An arginine sits in a loop between a helix and a strand of our target, a KTSC domain-containing protein from Halobacteria. Its long, positively charged side chain offers both a surface to lean on and a charge to pair with. We approach it with a 71-residue minibinder.

The target: MLASVTRTRTPVDSTSLASVGYDPEEETLEIEFHSGGVYRYADVPQSVYQELLSARSHGSYFHENIRGAYDYRRVR

The starting binder: DEEEEKFKEFLTLARAELKKFKGGYIKFEDGRAQLIFEKNGEEYGLTAKRMYKRYKKDIKAFFKFMDKLAQ

Predicted structure:
């Protein structure tokens, strides 16, 4: 159980996002921002996570496709 | 159009429900609206369009949902 948590977030090369994690069974996207906030987005399709990872600009993709589109909780 | 007017009415109702929460308000960004509030020290955001689509045929269910969140 706890060993599977070690893959929750991966650093990304972005000026605004520090790391991104995704749980396909829960469909939960977790984003850590360089500003220090950690947000958990609900009901995010795996394809959206994959598109975020492959986007030329992670920050632009987030603002255009994720921010305001999914329910969230700020966890830290 | 008529669907947009109904959505605006929903936002008015949601704004009233948000008064039951600490820090409750509607945030508008990039043509999207979110219901923002604090619960147990954590910030939450609910997508207003998704809430409207889910509850537009049963607004009483929306009020019940929000009341449970506020407890």
């Amino acid at each position: 159980m706890l060993a599977s948590v070690t893959r929750t977030r991966t650093p990304v090369d972005s000026t605004s996002l520090a790391s991104v994690g995704y749980d396909p069974e829960e469909e939960t996207l977790e984003i850590e921002f360089h500003s220090g906030g950690v947000y958990r987005y609900a009901d995010v399709p795996q394809s959206v996570y994959q598109e975020l990872l492959s986007a030329r600009s992670h920050g632009s993709y987030f603002h255009e496709n994720i921010r305001g589109a999914y329910d969230y909780r700020r966890v830290r | 159009d008529e669907e947009e007017e109904k959505f605006k009415e929903f936002l008015t109702l949601a704004r009233a429900e948000l008064k039951k929460f600490k820090g409750g308000y509607i945030k508008f960004e990039d043509g999207r609206a979110q219901l923002i509030f604090e619960k147990n020290g954590e910030e939450y955001g609910l997508t207003a369009k998704r809430m409207y689509k889910r509850y537009k045929k049963d607004i009483k269910a929306f009020f019940k949902f929000m009341d449970k969140l506020a407890q």

Every structure and outcome here reflects how a prediction model sees the interface, and none comes from a lab measurement.

That arginine is target R67, and binder E29 and D30 start out forming salt bridges with it. Nearby, the binder's third strand pairs with the target backbone at Y72 and R74. Each mutant is made from the best binder so far, the parent, and judged against it.

Q: Does Y44V make the binder hold the target better?

A: Yes, predicted binding goes up. On the third strand, Y44 rests against target R73, whereas valine only grazes target Y72 and R73. Binder Q34 also loses its packing on target Y72. Thinner contacts don't explain a gain, but valine's preference for strands may. This mutant becomes the parent.

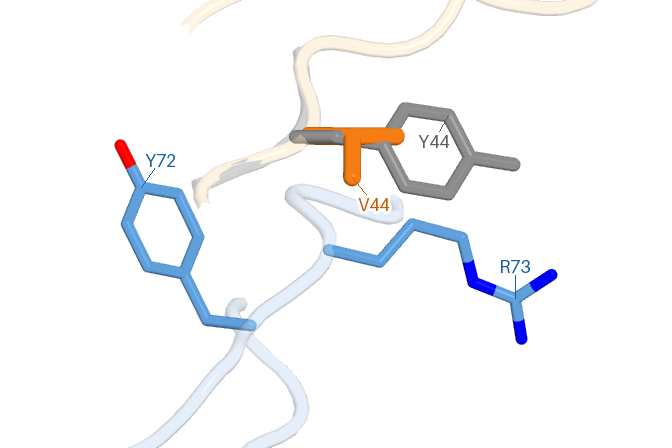
Y44V beside target Y72 and R73, with the old side chain gray, the new one orange and target residues blue. In every panel, a dashed line is a polar contact in that particular model; the text counts only contacts that most of the models share.

Q: Is E43D worth synthesizing for tighter binding?

A: No, it is predicted to bind far worse. Binder E43, on the third strand, packs against and hydrogen-bonds to target Y72 while pairing backbones with target R74. With aspartate, the model finds no convincing complex. The charge is unchanged, so reach or strand preference probably matters.

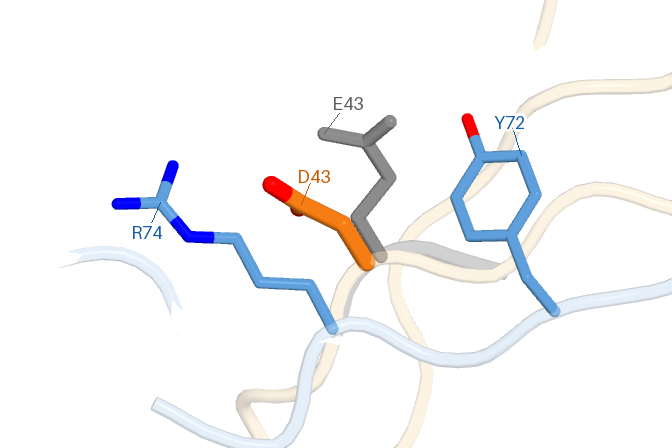
E43D with target Y72 and R74.

Q: Does I36E do anything to binding?

A: Yes, it sharply weakens predicted binding. I36, on the second strand, only brushes target Y72, yet the mutant cannot be placed reliably. Perhaps the isoleucine supports the binder's own fold in a way a charged side chain cannot.

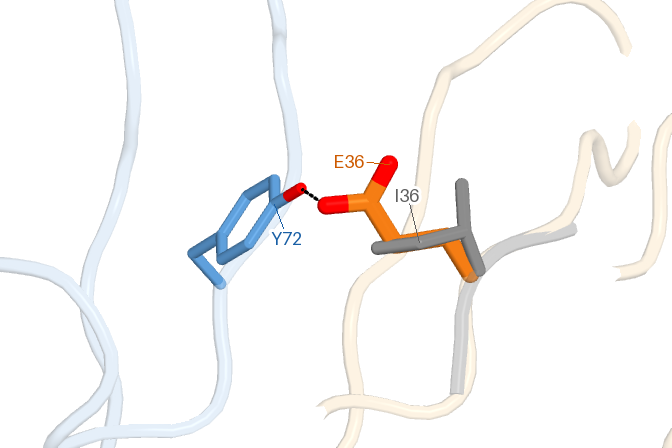
I36E with target Y72.

Q: Do E29D, R32E and I36W together improve binding?

A: No, modelled binding is far worse. In the parent's loop, E29 pairs with target R67, and R32 hydrogen-bonds to the backbone of target E64 and R67. The mutant has no dependable pose. Glutamate cannot donate those hydrogen bonds, which makes R32E a suspect, though any of the three could contribute.

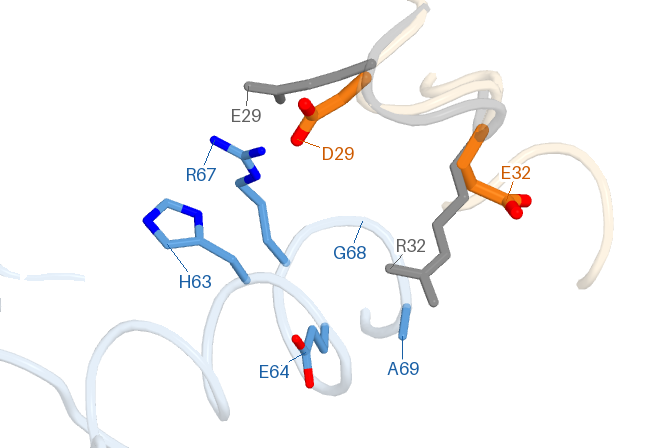
R32E and E29D, laid onto the parent's pose, with target H63, E64 and R67 to A69.

Q: Is binder D67E worth making?

A: Probably not, as predicted binding looks about the same. This position is on the binder's third helix, where neither acid makes a lasting contact with the target. The parent stays.

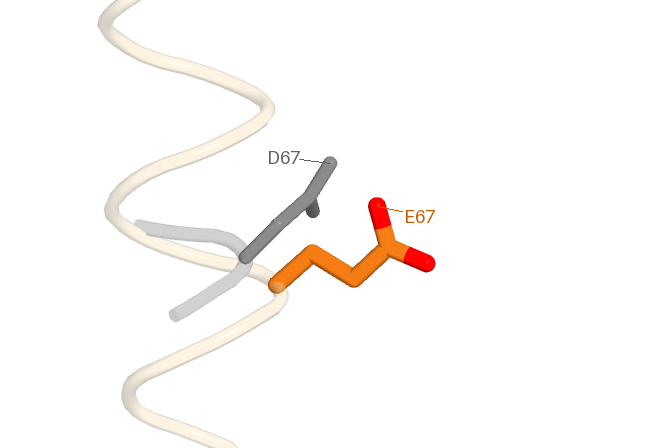
Binder D67E, with no target residue close enough to draw.

Q: Does Q34N have any effect?

A: Yes, it greatly weakens computed binding. Q34, on the second strand, lies against target G68, and the asparagine mutant has no trustworthy placement. A side chain that is shorter yet still polar may cover that glycine poorly.

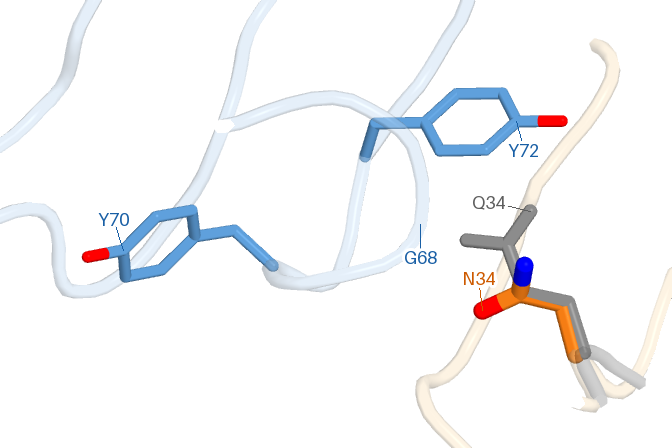
Q34N with target G68, Y70 and Y72.

Q: Do E29W, V44I and T47S tighten the grip?

A: Yes, predicted binding rises a lot. W29 lies against target R67 without the old salt bridge, and I44 makes the same glancing contacts as valine. S47 drops threonine's side-chain hydrogen bond to target D71, keeps the backbone one, and settles against target Y70. Binder Q34 regains its packing on target Y72 and a bond to the backbone of target Y70. No single substitution can claim the gain, and all three enter the parent.

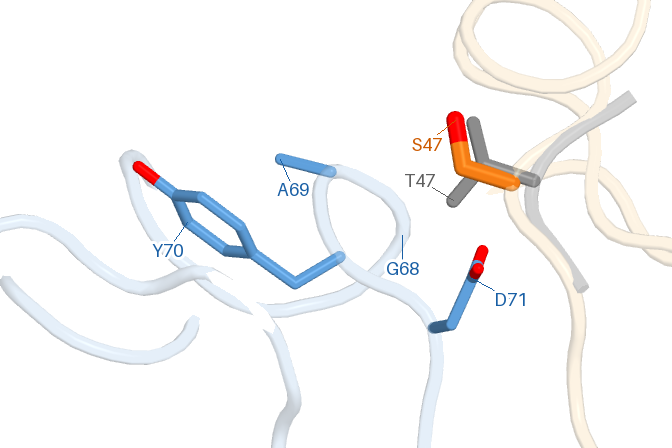
T47S with target G68 to D71.

Q: Is a mutant with Q34V, G45F, S47I and R50H worth synthesizing?

A: No, expect far weaker binding. In the parent, Q34 and S47 hold the target loop, G45 pairs backbones with target Y72, and R50, on the second helix, forms a salt bridge with target D43. The model cannot settle on a pose for the mutant. Bulk at binder positions 45 and 47 may push the paired strands apart.

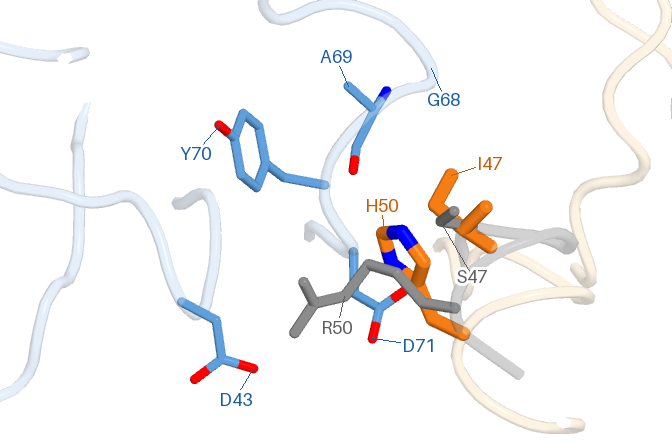
S47I and R50H with target D43 and G68 to D71.

Q: Do D1S, W29E, A33V and Q34E change anything?

A: Yes, predicted binding falls steeply. E29 trades packing for a salt bridge with target R67, V33 loses a faint touch on target G68, and E34 keeps target G68 but loses Y70 and Y72. Binder position 1 has no stable contact either way. Elsewhere, binder R50 pairs with target D71, while binder K27 ends up near the like charge of target R67. The new salt bridges apparently cannot offset the rest.

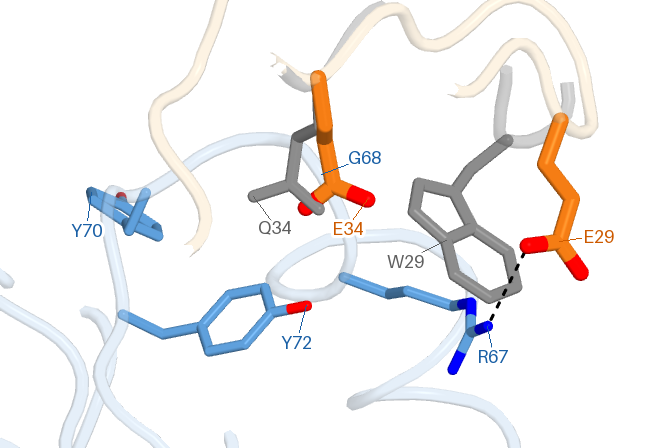
Q34E and W29E with target R67, G68, Y70 and Y72.

Q: Do G23N, W29E, I44Y and S47T make it bind better?

A: No, it is modelled as binding far worse. This is the starting sequence plus G23N, a loop substitution with no lasting target contact. E29 recovers its salt bridge with target R67, Y44 leans on target R73, and T47 adds hydrogen bonds to target D71, while binder E42 stops packing against R73. More polar contacts need not mean a better prediction.

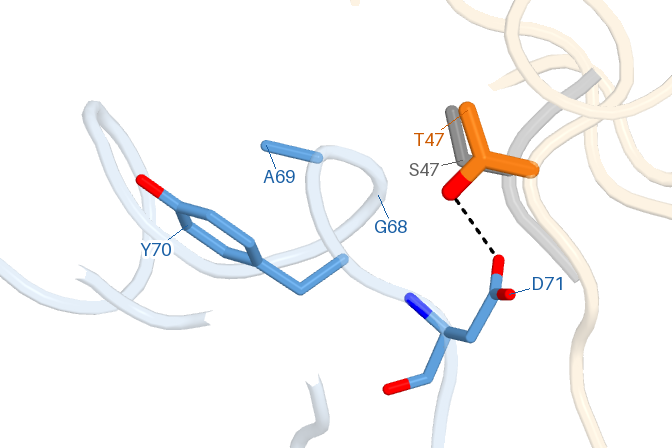
S47T with target G68 to D71.

Q: Would R32M, E42W and E43W be worth ordering?

A: No, predicted binding is much poorer, and the pose becomes uncertain. The parent's R32 donates hydrogen bonds to the backbone of target H63, E64 and R67, which methionine's side chain cannot do. The tryptophans replace acids that engage target R73 and Y72. Large hydrophobic groups seem poor stand-ins for this polar set.

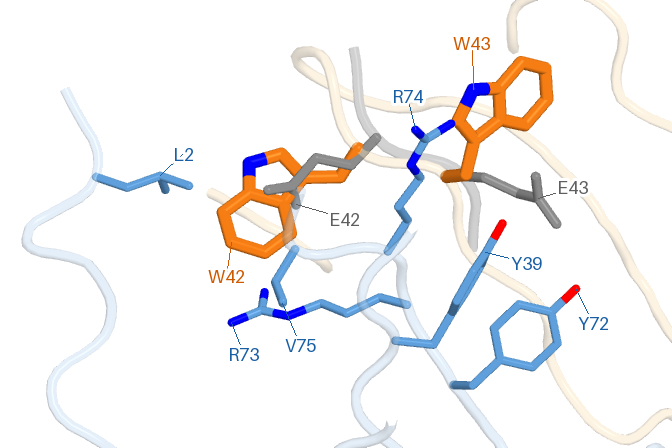
E42W and E43W with target L2, Y39 and Y72 to V75.

Q: Do R32E, E42D, I44V and L46N affect binding?

A: Yes, they weaken it severely in the model, leaving no credible pose. R32E puts a negative charge where arginine meets the target backbone. The others shorten third-strand side chains lying along target D71 to R73. Repulsion from backbone oxygens is a plausible cause, but it isn't isolated.

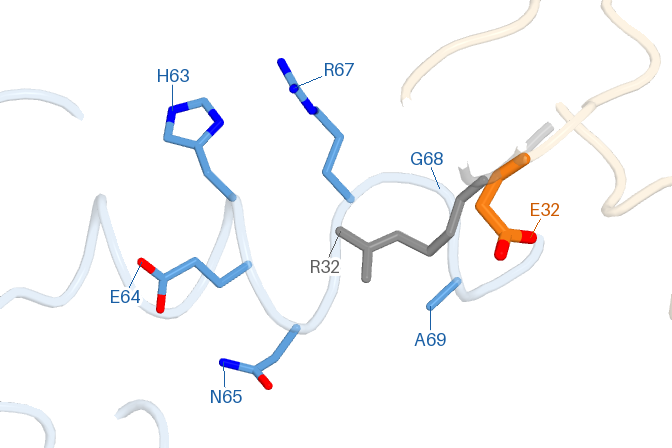
R32E with target H63 to N65 and R67 to A69.

Q: Does Q34I improve binding?

A: No, predicted binding stays about level. Isoleucine still covers target G68 but gives up target Y72 and the backbone bond to Y70, while binder W29 picks up packing on Y72. Glutamine's hydrogen bond therefore looks dispensable. The parent keeps Q34.

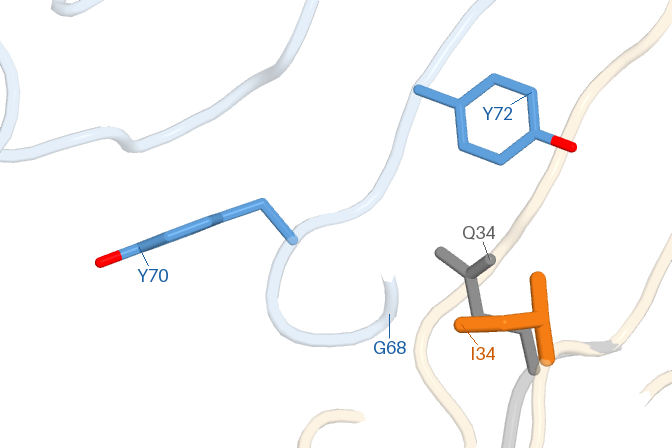
Q34I with target G68, Y70 and Y72.

Q: Is the combination of A33I, E42R, E43N and L46H worth making?

A: No, it is expected to bind far worse, with no reliable docked arrangement. E42R turns the salt-bridge partner of target R73 into a like charge, and E43N shortens the side chain that meets target Y72. Either could hurt, as could replacing A33 near target G68 or L46 against target D71.

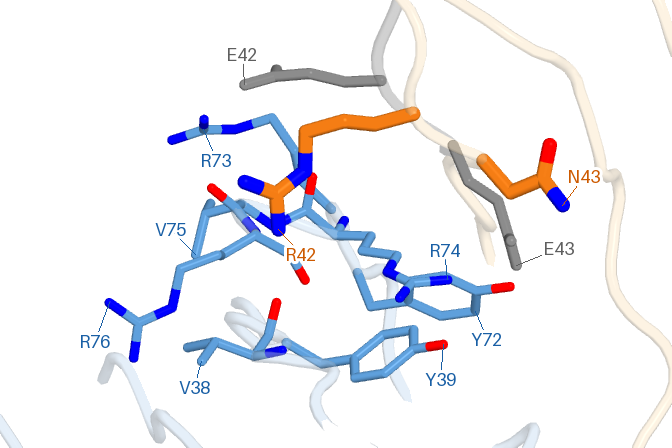
E42R and E43N, laid onto the parent's pose, with target V38, Y39 and Y72 to R76.

Q: Does L46F do anything at all?

A: Yes, it weakens predicted binding. Both side chains rest on target D71 from the third strand. Binder R54 gains a salt bridge with that aspartate, but binder Q34 loses its bond to the backbone of target Y70. The larger ring may shift the fit.

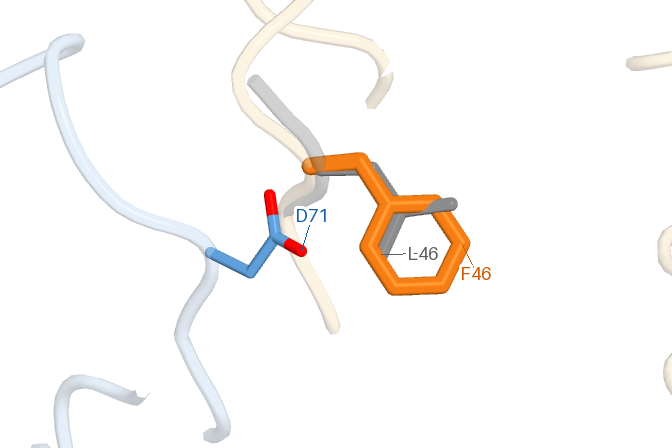
L46F with target D71.

Q: Do W29E, R32K, Q34I and M51K give a tighter binder?

A: Yes, computed binding improves. E29 restores the salt bridge with target R67, K32 preserves arginine's hydrogen bonds to the target backbone, and I34 sits against target R67 and G68. On the second helix, K51 turns methionine's faint contact with target D71 into a salt bridge. Binder S47 gains contacts with target G68 and A69, while binder R50 lets go of its bridge to target D43. Better charge pairing may explain the gain, and all four are carried forward together.

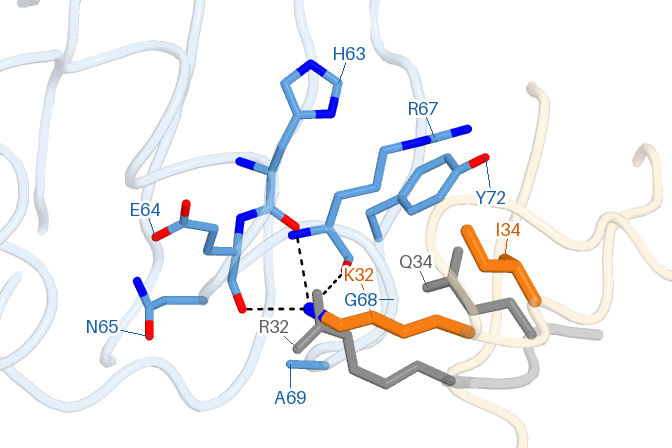
R32K and Q34I with target H63 to N65, R67 to A69 and Y72.

Q: Is K27D worth synthesizing?

A: Likely yes, since predicted binding gets stronger. K27, on the first strand, holds a positive charge close to target R67, and aspartate forms a salt bridge there instead. A probable repulsion becomes an attraction, and this mutant is the new parent.

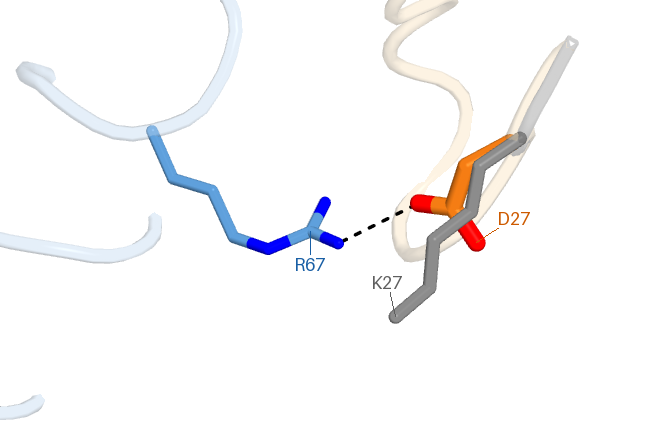
K27D with target R67.

Q: Does K56R make a difference?

A: Not really, it is predicted to be neutral. Neither side chain at this binder loop position engages the target consistently, and the parent keeps its lysine.

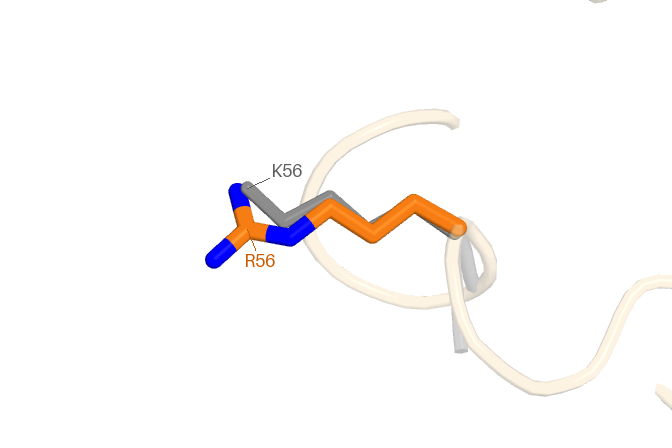
K56R, with no target residue close enough to draw.

Q: Do D30N, I44W, S47L and R50V strengthen binding?

A: No, modelled binding drops a long way and no clear pose emerges. In the parent, D30 hydrogen-bonds to target H63, I44 leans on target R73, S47 nestles along target G68 to D71, and R50 just skims the surface. Leucine may be too large for serine's spot, though the other substitutions could share the blame.

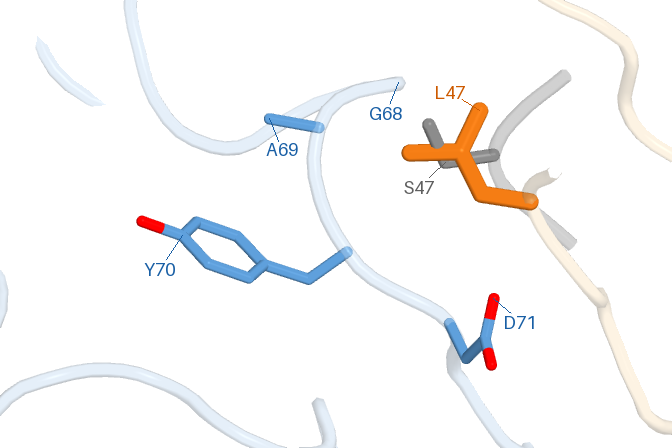
S47L with target G68 to D71.

The best design overall is the K27D mutant: DEEEEKFKEFLTLARAELKKFKGGYIDFEDGKAILIFEKNGEEIGLSAKRKYKRYKKDIKAFFKFMDKLAQ

It differs from the start by K27D, R32K, Q34I, Y44I, T47S and M51K. It is predicted to bind far better, and its interface is modelled with confidence.

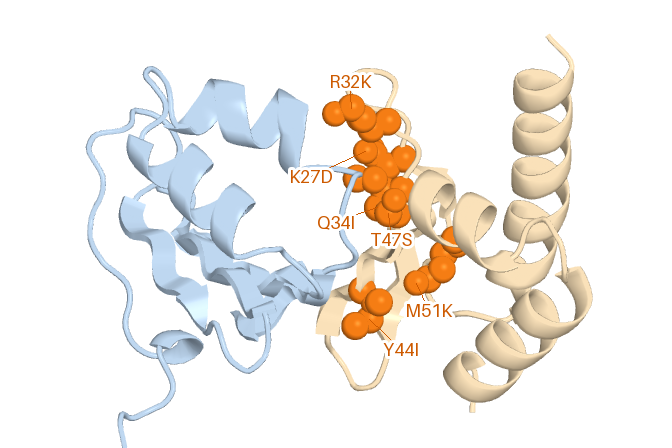
The final complex, with the target pale blue, the binder pale orange and side chains that differ from the start as orange spheres.

So what does this target want? The predictions favor a binder strand that pairs with the backbone of target Y72 and R74, through binder G45 and E43. Along it, they favor glutamate at 42 for target R73, glutamate at 43 for target Y72, a beta-branched residue at 44, leucine at 46 and a small serine at 47 against the target loop.

Around that strand, they favor matched charges: binder D27 and E29 beside target R67, binder K51 beside target D71, and lysine or arginine at 32 to bond with the backbone of target H63, E64 and R67. Binder D30 meets target H63, and isoleucine or glutamine at 34 covers target G68.

Single substitutions argue against binder D43, N34, E36, F46, Y44 and K27. With less certainty, because the changes come in groups, the predictions also discourage an acid at binder position 32, a positive charge at 42 and bulk at 45 or 47.